The surface this binder covers is a short loop and the helix that follows it, a patch where nonpolar side chains lie next to charged ones. It belongs to a death domain-containing protein from the sponge Amphimedon queenslandica, and the binder is a 122-residue nanobody. Nothing here is measured: the structures are computed, and every effect on binding is a prediction drawn from them.

Target sequence: MKQKHVLSGDKELNLDAVTRIFGSSAHHYMLIGNGLGVRTADLMPIPGTADINSRYVFQRWFEANRNISWNTLIKLCDNYPDELGKAKSELLKYIGQSPDSASSDTQQLPN

Starting nanobody: QVQLQESGGGLVQAGGSLRLSCAASGSLSSIILAGWYRQAPGKEREFVATIRDSGRTYYADSVKGRFTISRDNAKNTVYLQMNSLKPEDTAVYYCAVVATDAERPSIRPRYWGQGTQVTVSS

Here is the predicted structure of the unmutated complex.
């Protein structure tokens, strides 16, 4: 039960979670959008609204429904360590917080 | 759904004042951002002013010092006080909000009003 953006592994991958995780990096929303392959040119750079634009970027990513996974976001952060290093830290903290709760311990038997 | 009703536009002489109002109603849980935009004939729609749920305000350089945005959260209404009006302020003024929809609380759609005409004569 791993591959829906509703719940995968330990934590649900959803719009509220990623918006929060990338909150400190919201001013990089154009870079995030380009890395996720979604449009940003129509998002107005109104002062004080980077968080709103960042949320639209993630909403478009979910709606495009391509490569929706935590691994995609980790790779994005790895491609931009200076800009998204704090976001990567928050992301890893979020997905590592509940190995006990809804964990999919998918230990396969040796055969 | 959220509905926006704008009022307060009209004809005014240069140097005069107008106050625009935008009342939000419908399936609204909270307004996160409210603002005014304008579009003059033959031009693209441009940002005028916004106000956040925190109360922080932002203005386009062309209106700073002359226009004041404010909000009344109890009435879900946002206002634009426009002073020292110039002919260059002539446009259709649009209210827009980003709000949490009570039916879809995880989504923050942007809603637009129909616009109100402001005409500033010389």
């Amino acid at each position: 039960m791993k591959q829906k953006h509703v719940l995968s592994g330990d934590k649900e991958l959803n719009l509220d979670a990623v918006t929060r995780i990338f909150g400190s990096s919201a001013h990089h929303y154009m870079l995030i959008g380009n890395g996720l392959g979604v449009r940003t040119a129509d998002l107005m750079p109104i002062p004080g609204t980077a968080d709103i634009n960042s949320r639209y970027v993630f909403q478009r990513w979910f709606e495009a429904n391509r490569n929706i996974s935590w691994n995609t976001l980790i790779k994005l952060c790895d491609n931009y360590p200076d800009e998204l290093g704090k976001a990567k830290s928050e992301l890893l903290k979020y997905i590592g917080q509940s190995p006990d709760s809804a964990s999919s311990d998918t230990q396969q038997l040796p055969n | 759904q959220v509905q926006l009703q704008e009022s307060g536009g009209g004809l005014v002489q240069a140097g005069g004042s107008l106050r625009l109002s935008c009342a939000a109603s419908g399936s609204l849980s909270s307004i996160i951002l409210a603002g005014w935009y304008r579009q003059a004939p033959g031009k693209e729609r441009e940002f005028v002013a916004t106000i956040r749920d925190s109360g922080r305000t932002y203005y386009a350089d062309s209106v700073k010092g002359r226009f004041t945005i404010s909000r009344d959260n109890a009435k879900n209404t946002v206002y634009l006080q426009m002073n020292s009006l110039k002919p260059e302020d002539t446009a259709v003024y649009y209210c827009a909000v980003v709000a949490t929809d009570a039916e879809r609380p995880s989504i923050r759609p942007r809603y637009w009003g129909q616009g109100t005409q402001v005409t500033v004569s010389s």

Numbering runs sequentially along each chain, not by an antibody scheme. At the start, the binder's framework residues Y37 and F47 cover target M44, I46 and P47. In CDR2, Y58 lies against target P47 and G48, while R52 forms a salt bridge with target D51 and a hydrogen bond to the G48 backbone. L33 in CDR1 touches target T49 and I52, and S106 and R108 in CDR3 meet target R55. This design is the first baseline.

What does S106E/I107L/R108E do in CDR3?

Result: Predicted binding is essentially unchanged, and the baseline stays. R108 sits close to the like charge of target R55, whereas E108 forms a salt bridge with it and a backbone hydrogen bond to target Y56. E106 keeps the backbone hydrogen bond to R55, and L107 reaches target Q59. The chemistry looks favorable, so the contacts leave the flat outcome unexplained.

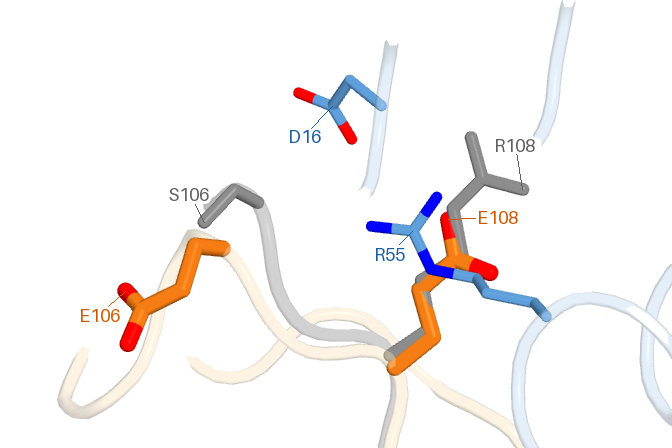
R108E and S106E beside target D16 and R55, with old side chains gray, new ones orange and target residues blue. The close-ups each come from a single predicted structure, whose polar contacts are dashed; the text follows the consensus of the predictions, so the two can differ.

What happens with S106E alone?

Result: A predicted gain makes this the new baseline. Position 106 gives up its backbone hydrogen bond to target R55, but the longer glutamate rests against target L15 and Q59, and binder I32 now touches target I52. The extra reach probably helps, and the two other changes in the first design appear to cancel the benefit.

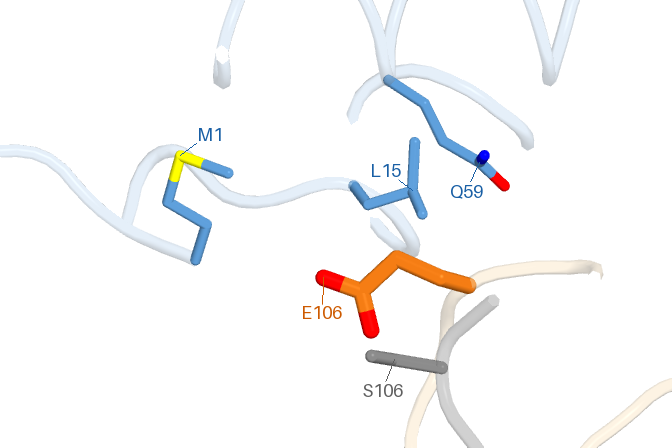
S106E with target M1, L15 and Q59, the old binder overlaid on the new pose.

How does R108W/R110P, also in CDR3, fare?

Result: The predicted loss is large, and the pair is dropped. In the baseline, R108 makes a backbone hydrogen bond to target Y56, and R110 leans on target M44. The new design has no reliable placement on the target, so we cannot say which change is responsible.

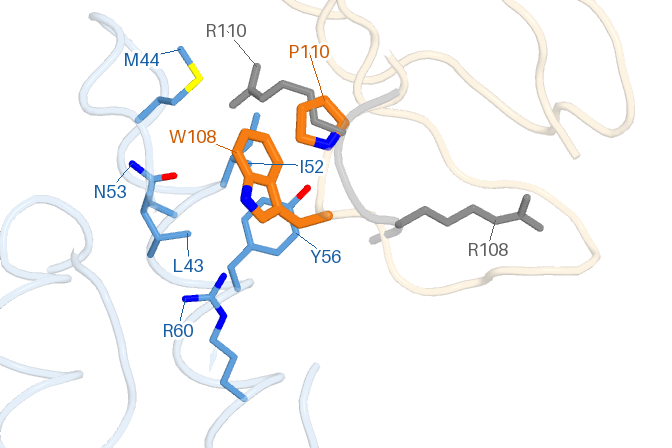
R108W and R110P overlaid on the earlier pose, near target M44, I52 and Y56.

What about P109V/R110P?

Result: This pair is predicted to destabilize the complex and is set aside. Position 110 trades target M44 for Y56, which position 109 only grazes as either residue. Binder I107 moves from target R55 and Y56 to Q59, E106 exchanges Q59 for a backbone hydrogen bond to R55, and R108 comes near R55's positive charge. Moving the proline may reshape the loop and bring on that repulsion.

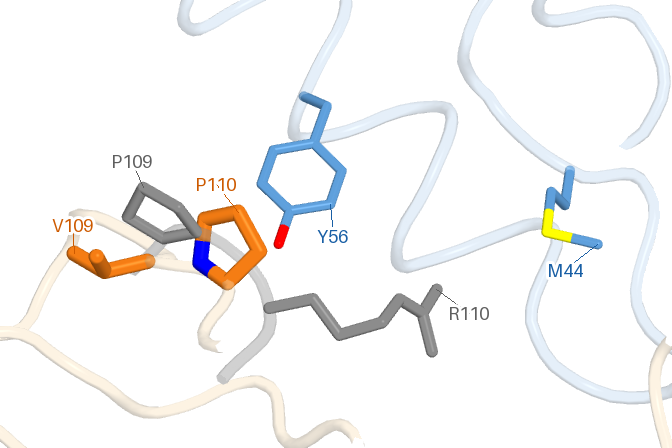
R110P and P109V with target M44 and Y56.

And the combination R108W/P109V?

Result: A large predicted gain gives us a new baseline. Position 108 exchanges its backbone hydrogen bond to target Y56 for one to Q59, and the tryptophan lies against target I52 and R55. V109 still only brushes Y56. Binder V98 takes up contact with target I52 as binder R52 leaves it, E106 goes from target Q59 to a backbone hydrogen bond with R55, and I107 goes from R55 to Q59. A broad, uncharged ring plausibly suits a surface formed by isoleucine and arginine, but neither change is tested alone, so they share the credit.

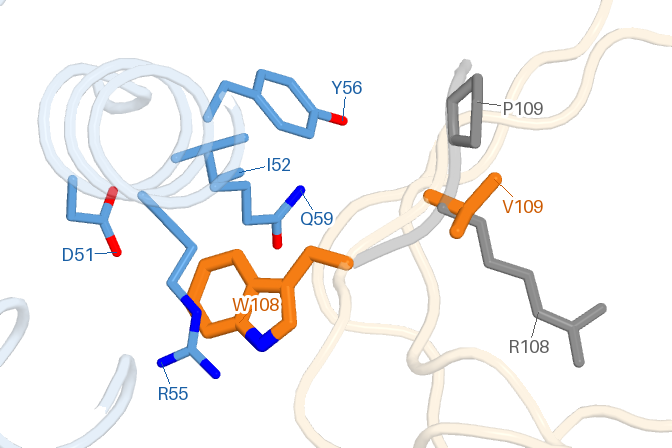
R108W and P109V with target I52, R55, Y56 and Q59.

What follows from L33N/A102P/R110P, spanning CDR1 and CDR3?

Result: These changes are predicted to stabilize the complex, and all three join the baseline. N33 keeps target I52 but lets go of T49, and position 102 has no lasting contact before or after. P110 settles against target Y56, which R110 only skims. That packing and a stiffer loop may both help. Notice that R110P also appears in two losing designs, so its effect may depend on its neighbors.

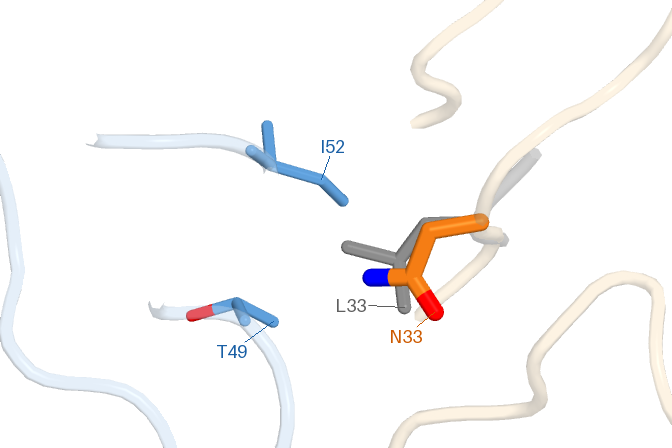
L33N with target T49 and I52.

What does V98L do at the base of CDR3?

Result: The predicted loss is large, so valine stays. Leucine keeps target I52 and adds Y56, while binder R52 gains contact with target I52 and binder I32 loses it. The space seems to fit valine closely, and a longer side chain may displace the residues around it.

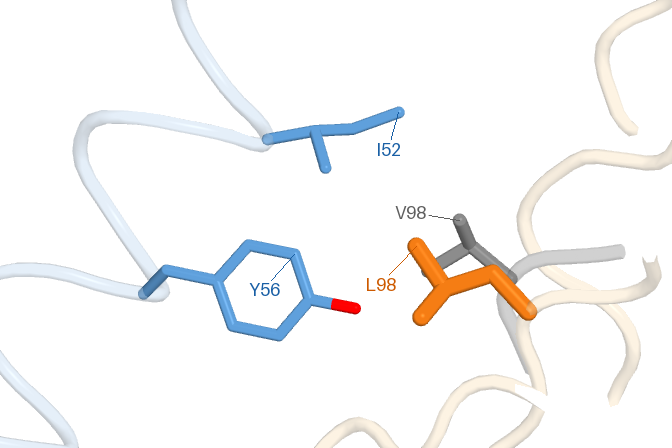
V98L with target I52 and Y56.

How does N33Q/Y58K/I107W, with a change in each CDR, compare?

Result: It brings a predicted loss and is not kept. Q33 touches target I52 just as asparagine does. K58 retains target G48 but loses P47, a natural partner for an aromatic ring. W107 spreads beyond target Q59 to L15, F62 and E63, while binder E106 loses L15. Either loss of packing could outweigh what tryptophan adds.

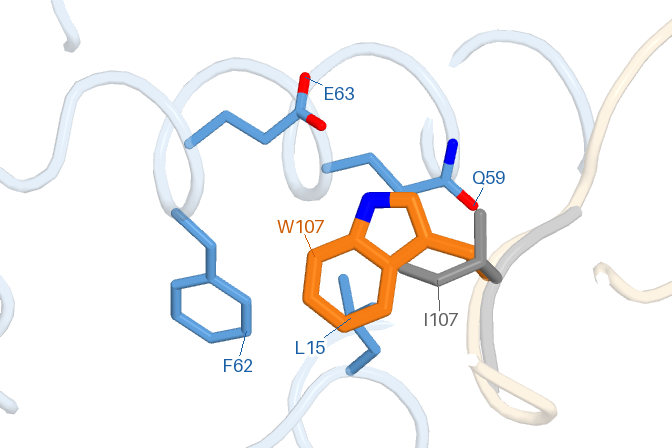
I107W with target L15, Q59, F62 and E63.

What about R52D/Y58I/I107Y, in CDR2 and CDR3?

Result: This design is predicted to destabilize the complex greatly, and the baseline holds. Binder D52 loses both the salt bridge to target D51 and the hydrogen bond to G48, as we might expect when an acid replaces an acid's partner. I58 loses target P47, and binder I32 leaves target I52. Y107 adds target L15 and E63, apparently without making up the difference.

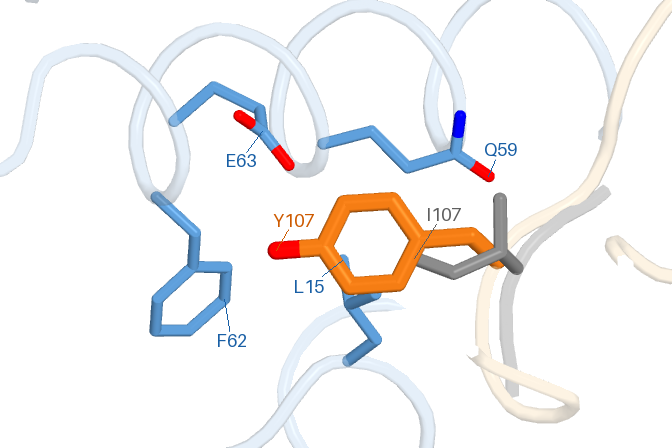
I107Y with target L15, Q59, F62 and E63.

How does R52G/R104Y/I107R turn out?

Result: A large predicted loss rules it out. Glycine has no side chain to reach target D51 or G48, and binder I32 again leaves target I52. Position 104 makes no steady contact either way. R107 swaps packing on target Q59 for a salt bridge with E63, which does not seem to replace the one lost from CDR2.

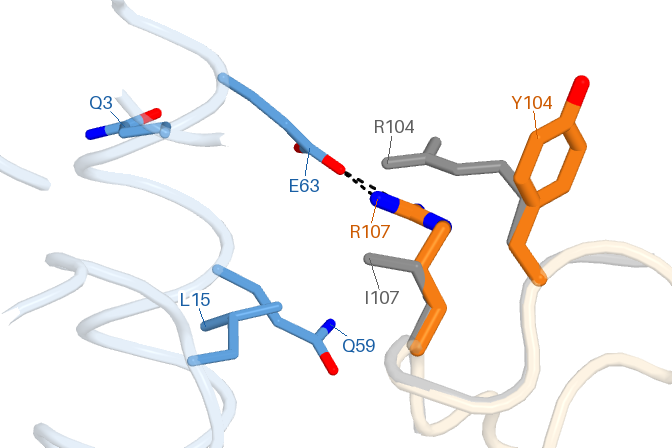
I107R and R104Y with target Q3, L15, Q59 and E63.

What happens with R52T/Y58R/P110V?

Result: The complex is predicted to be much less stable, and the changes are discarded. They replace the residues holding target D51, G48, P47 and Y56, and no dependable binding position emerges. An arginine at 58 does not appear to stand in for the one at 52, though the three effects cannot be separated.

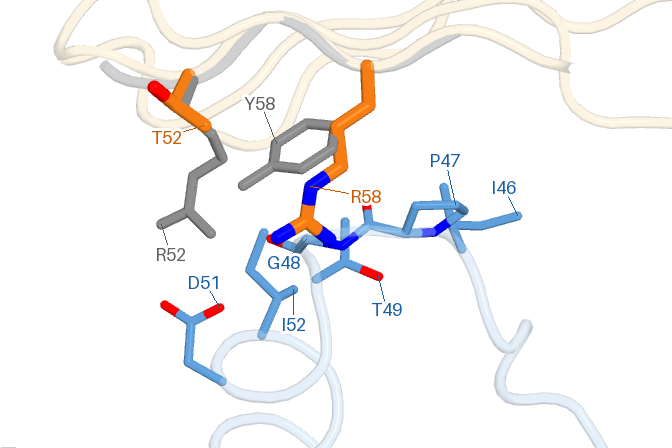
Y58R and R52T overlaid on the earlier pose, near target P47, G48 and D51.

What does I107F do by itself?

Result: Predicted binding holds about level, so isoleucine remains. Phenylalanine keeps target Q59 and extends to L15 and E63. This position evidently has room for a ring, but touching more of the target earns no clear benefit.

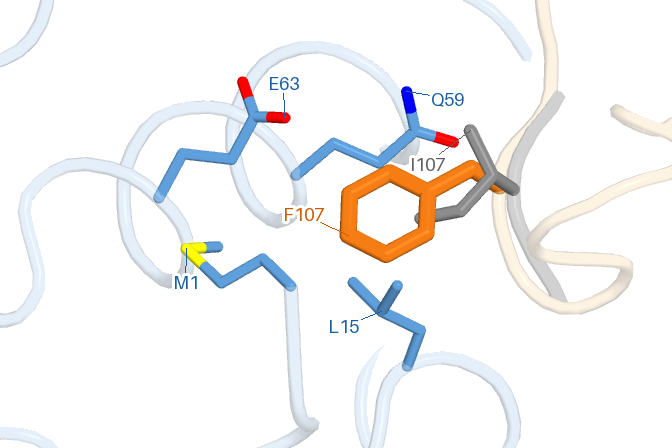
I107F with target M1, L15, Q59 and E63.

What comes of Y58F/P110E?

Result: The pair gives a large predicted loss and is left behind. The binder shifts on the target, with F58 no longer holding target P47 and G48, and E110 no longer holding Y56. Removing a hydroxyl looks milder than replacing a rigid proline with a flexible acid, but this design cannot assign the blame.

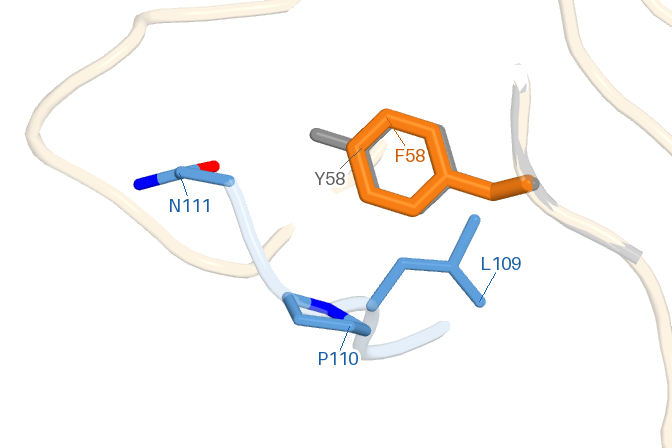
Y58F with target L109, P110 and N111, the old binder overlaid on the new pose.

How does E106I compare?

Result: It is predicted to destabilize the complex, so glutamate stays. Isoleucine preserves the packing on target L15 and the backbone hydrogen bond to R55, and also touches D16. The contacts alone do not explain the loss. Perhaps a negative charge is useful near target R55, which would also fit glutamate's advantage over serine.

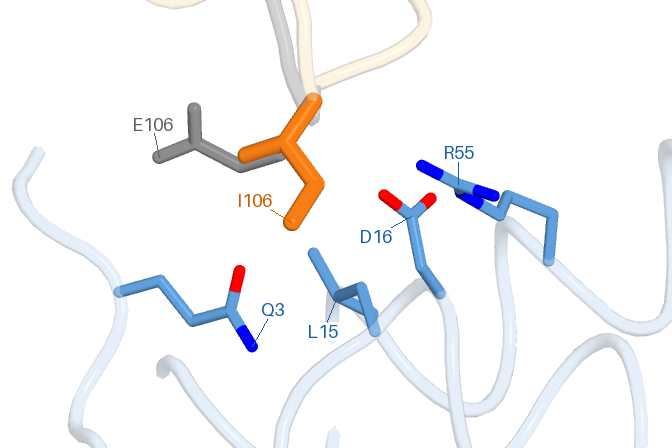
E106I with target L15, D16 and R55.

What about I107L alone?

Result: There is no appreciable predicted change, and the baseline stands. Leucine rests on target Q59 as isoleucine does. Together with the phenylalanine design, this suggests a position that is indifferent to the exact shape of a nonpolar side chain.

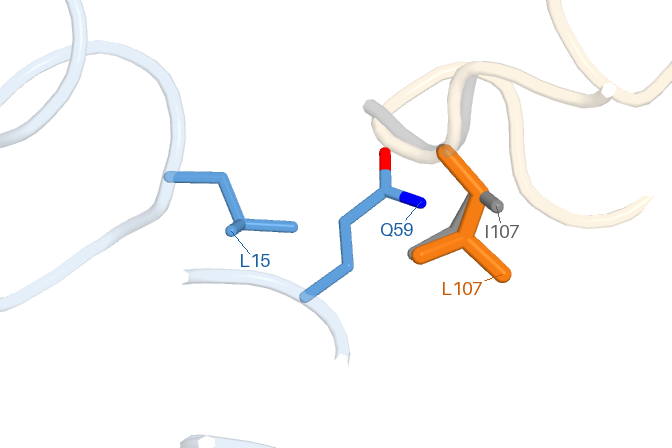
I107L with target L15 and Q59.

What does I32G/R52T/Y58D do across CDR1 and CDR2?

Result: The predicted loss is large, and none of the changes is kept. The side chains that meet target I52, D51, G48 and P47 are all shortened, and the binder finds no convincing placement. Losing nonpolar packing and the salt bridge together is a likely cause.

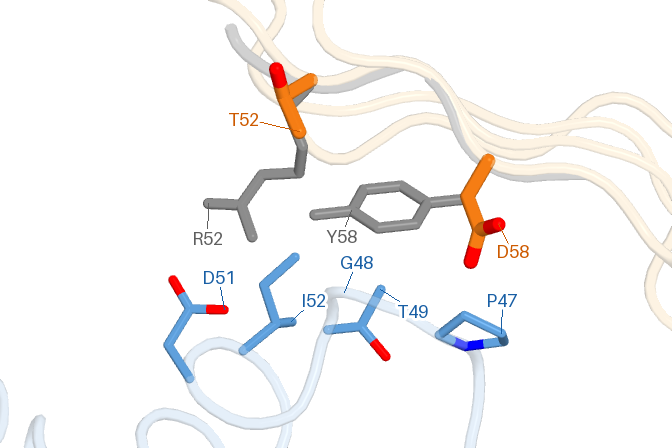
R52T and Y58D overlaid on the earlier pose, near target P47, G48 and D51.

How does N33W/W108H fare?

Result: It is predicted to destabilize the complex severely and is not adopted. In the baseline both positions touch target I52, and W108 also meets R55 and Q59. The new design cannot be placed with confidence. Tryptophan at 33 may crowd the site, or histidine at 108 may cover too little of it.

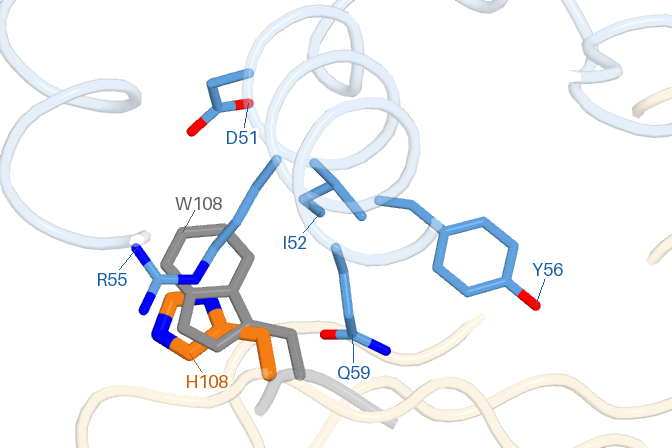
W108H with target D51, I52, R55, Y56 and Q59.

The best design overall carries L33N/A102P/S106E/R108W/P109V/R110P. It shows a large predicted gain over the start, and its interface is modelled with confidence.

Final nanobody: QVQLQESGGGLVQAGGSLRLSCAASGSLSSIINAGWYRQAPGKEREFVATIRDSGRTYYADSVKGRFTISRDNAKNTVYLQMNSLKPEDTAVYYCAVVATDPERPEIWVPYWGQGTQVTVSS

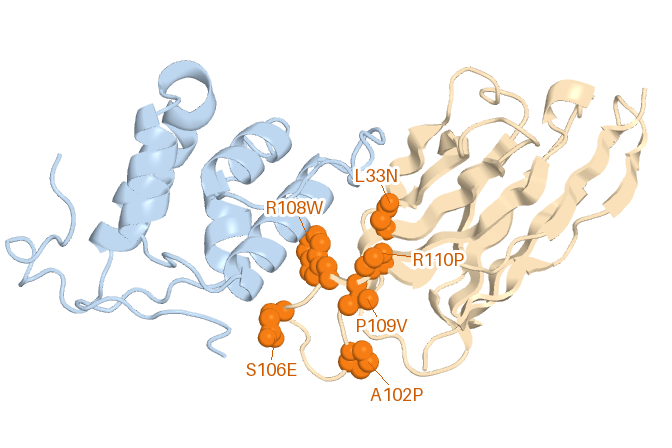
The final complex, with the target pale blue, the binder pale orange and the changed side chains as orange spheres.

So what does this target want from a binder? Along the target's loop, the predictions favor aromatic cover from binder Y37, F47, Y58 and W112 over M44, I46, P47 and G48. They also favor arginine at binder position 52, bridging to target D51 and bonding to the G48 backbone. Every design that replaces R52 or Y58 is a predicted loss, though always alongside other changes.

On the helix, the predictions favor surrounding target I52 with binder I32, N33, a compact V98 and a broad W108, whose ring also covers target R55. They prefer glutamate at binder 106, by target L15 and R55, and, in this version of CDR3, proline at 110 against target Y56. Binder 107, beside target Q59, accepts isoleucine, leucine or phenylalanine about equally. The things to avoid are lengthening V98, swapping E106 for a nonpolar residue, and giving up the CDR2 contacts in exchange for new ones around target E63.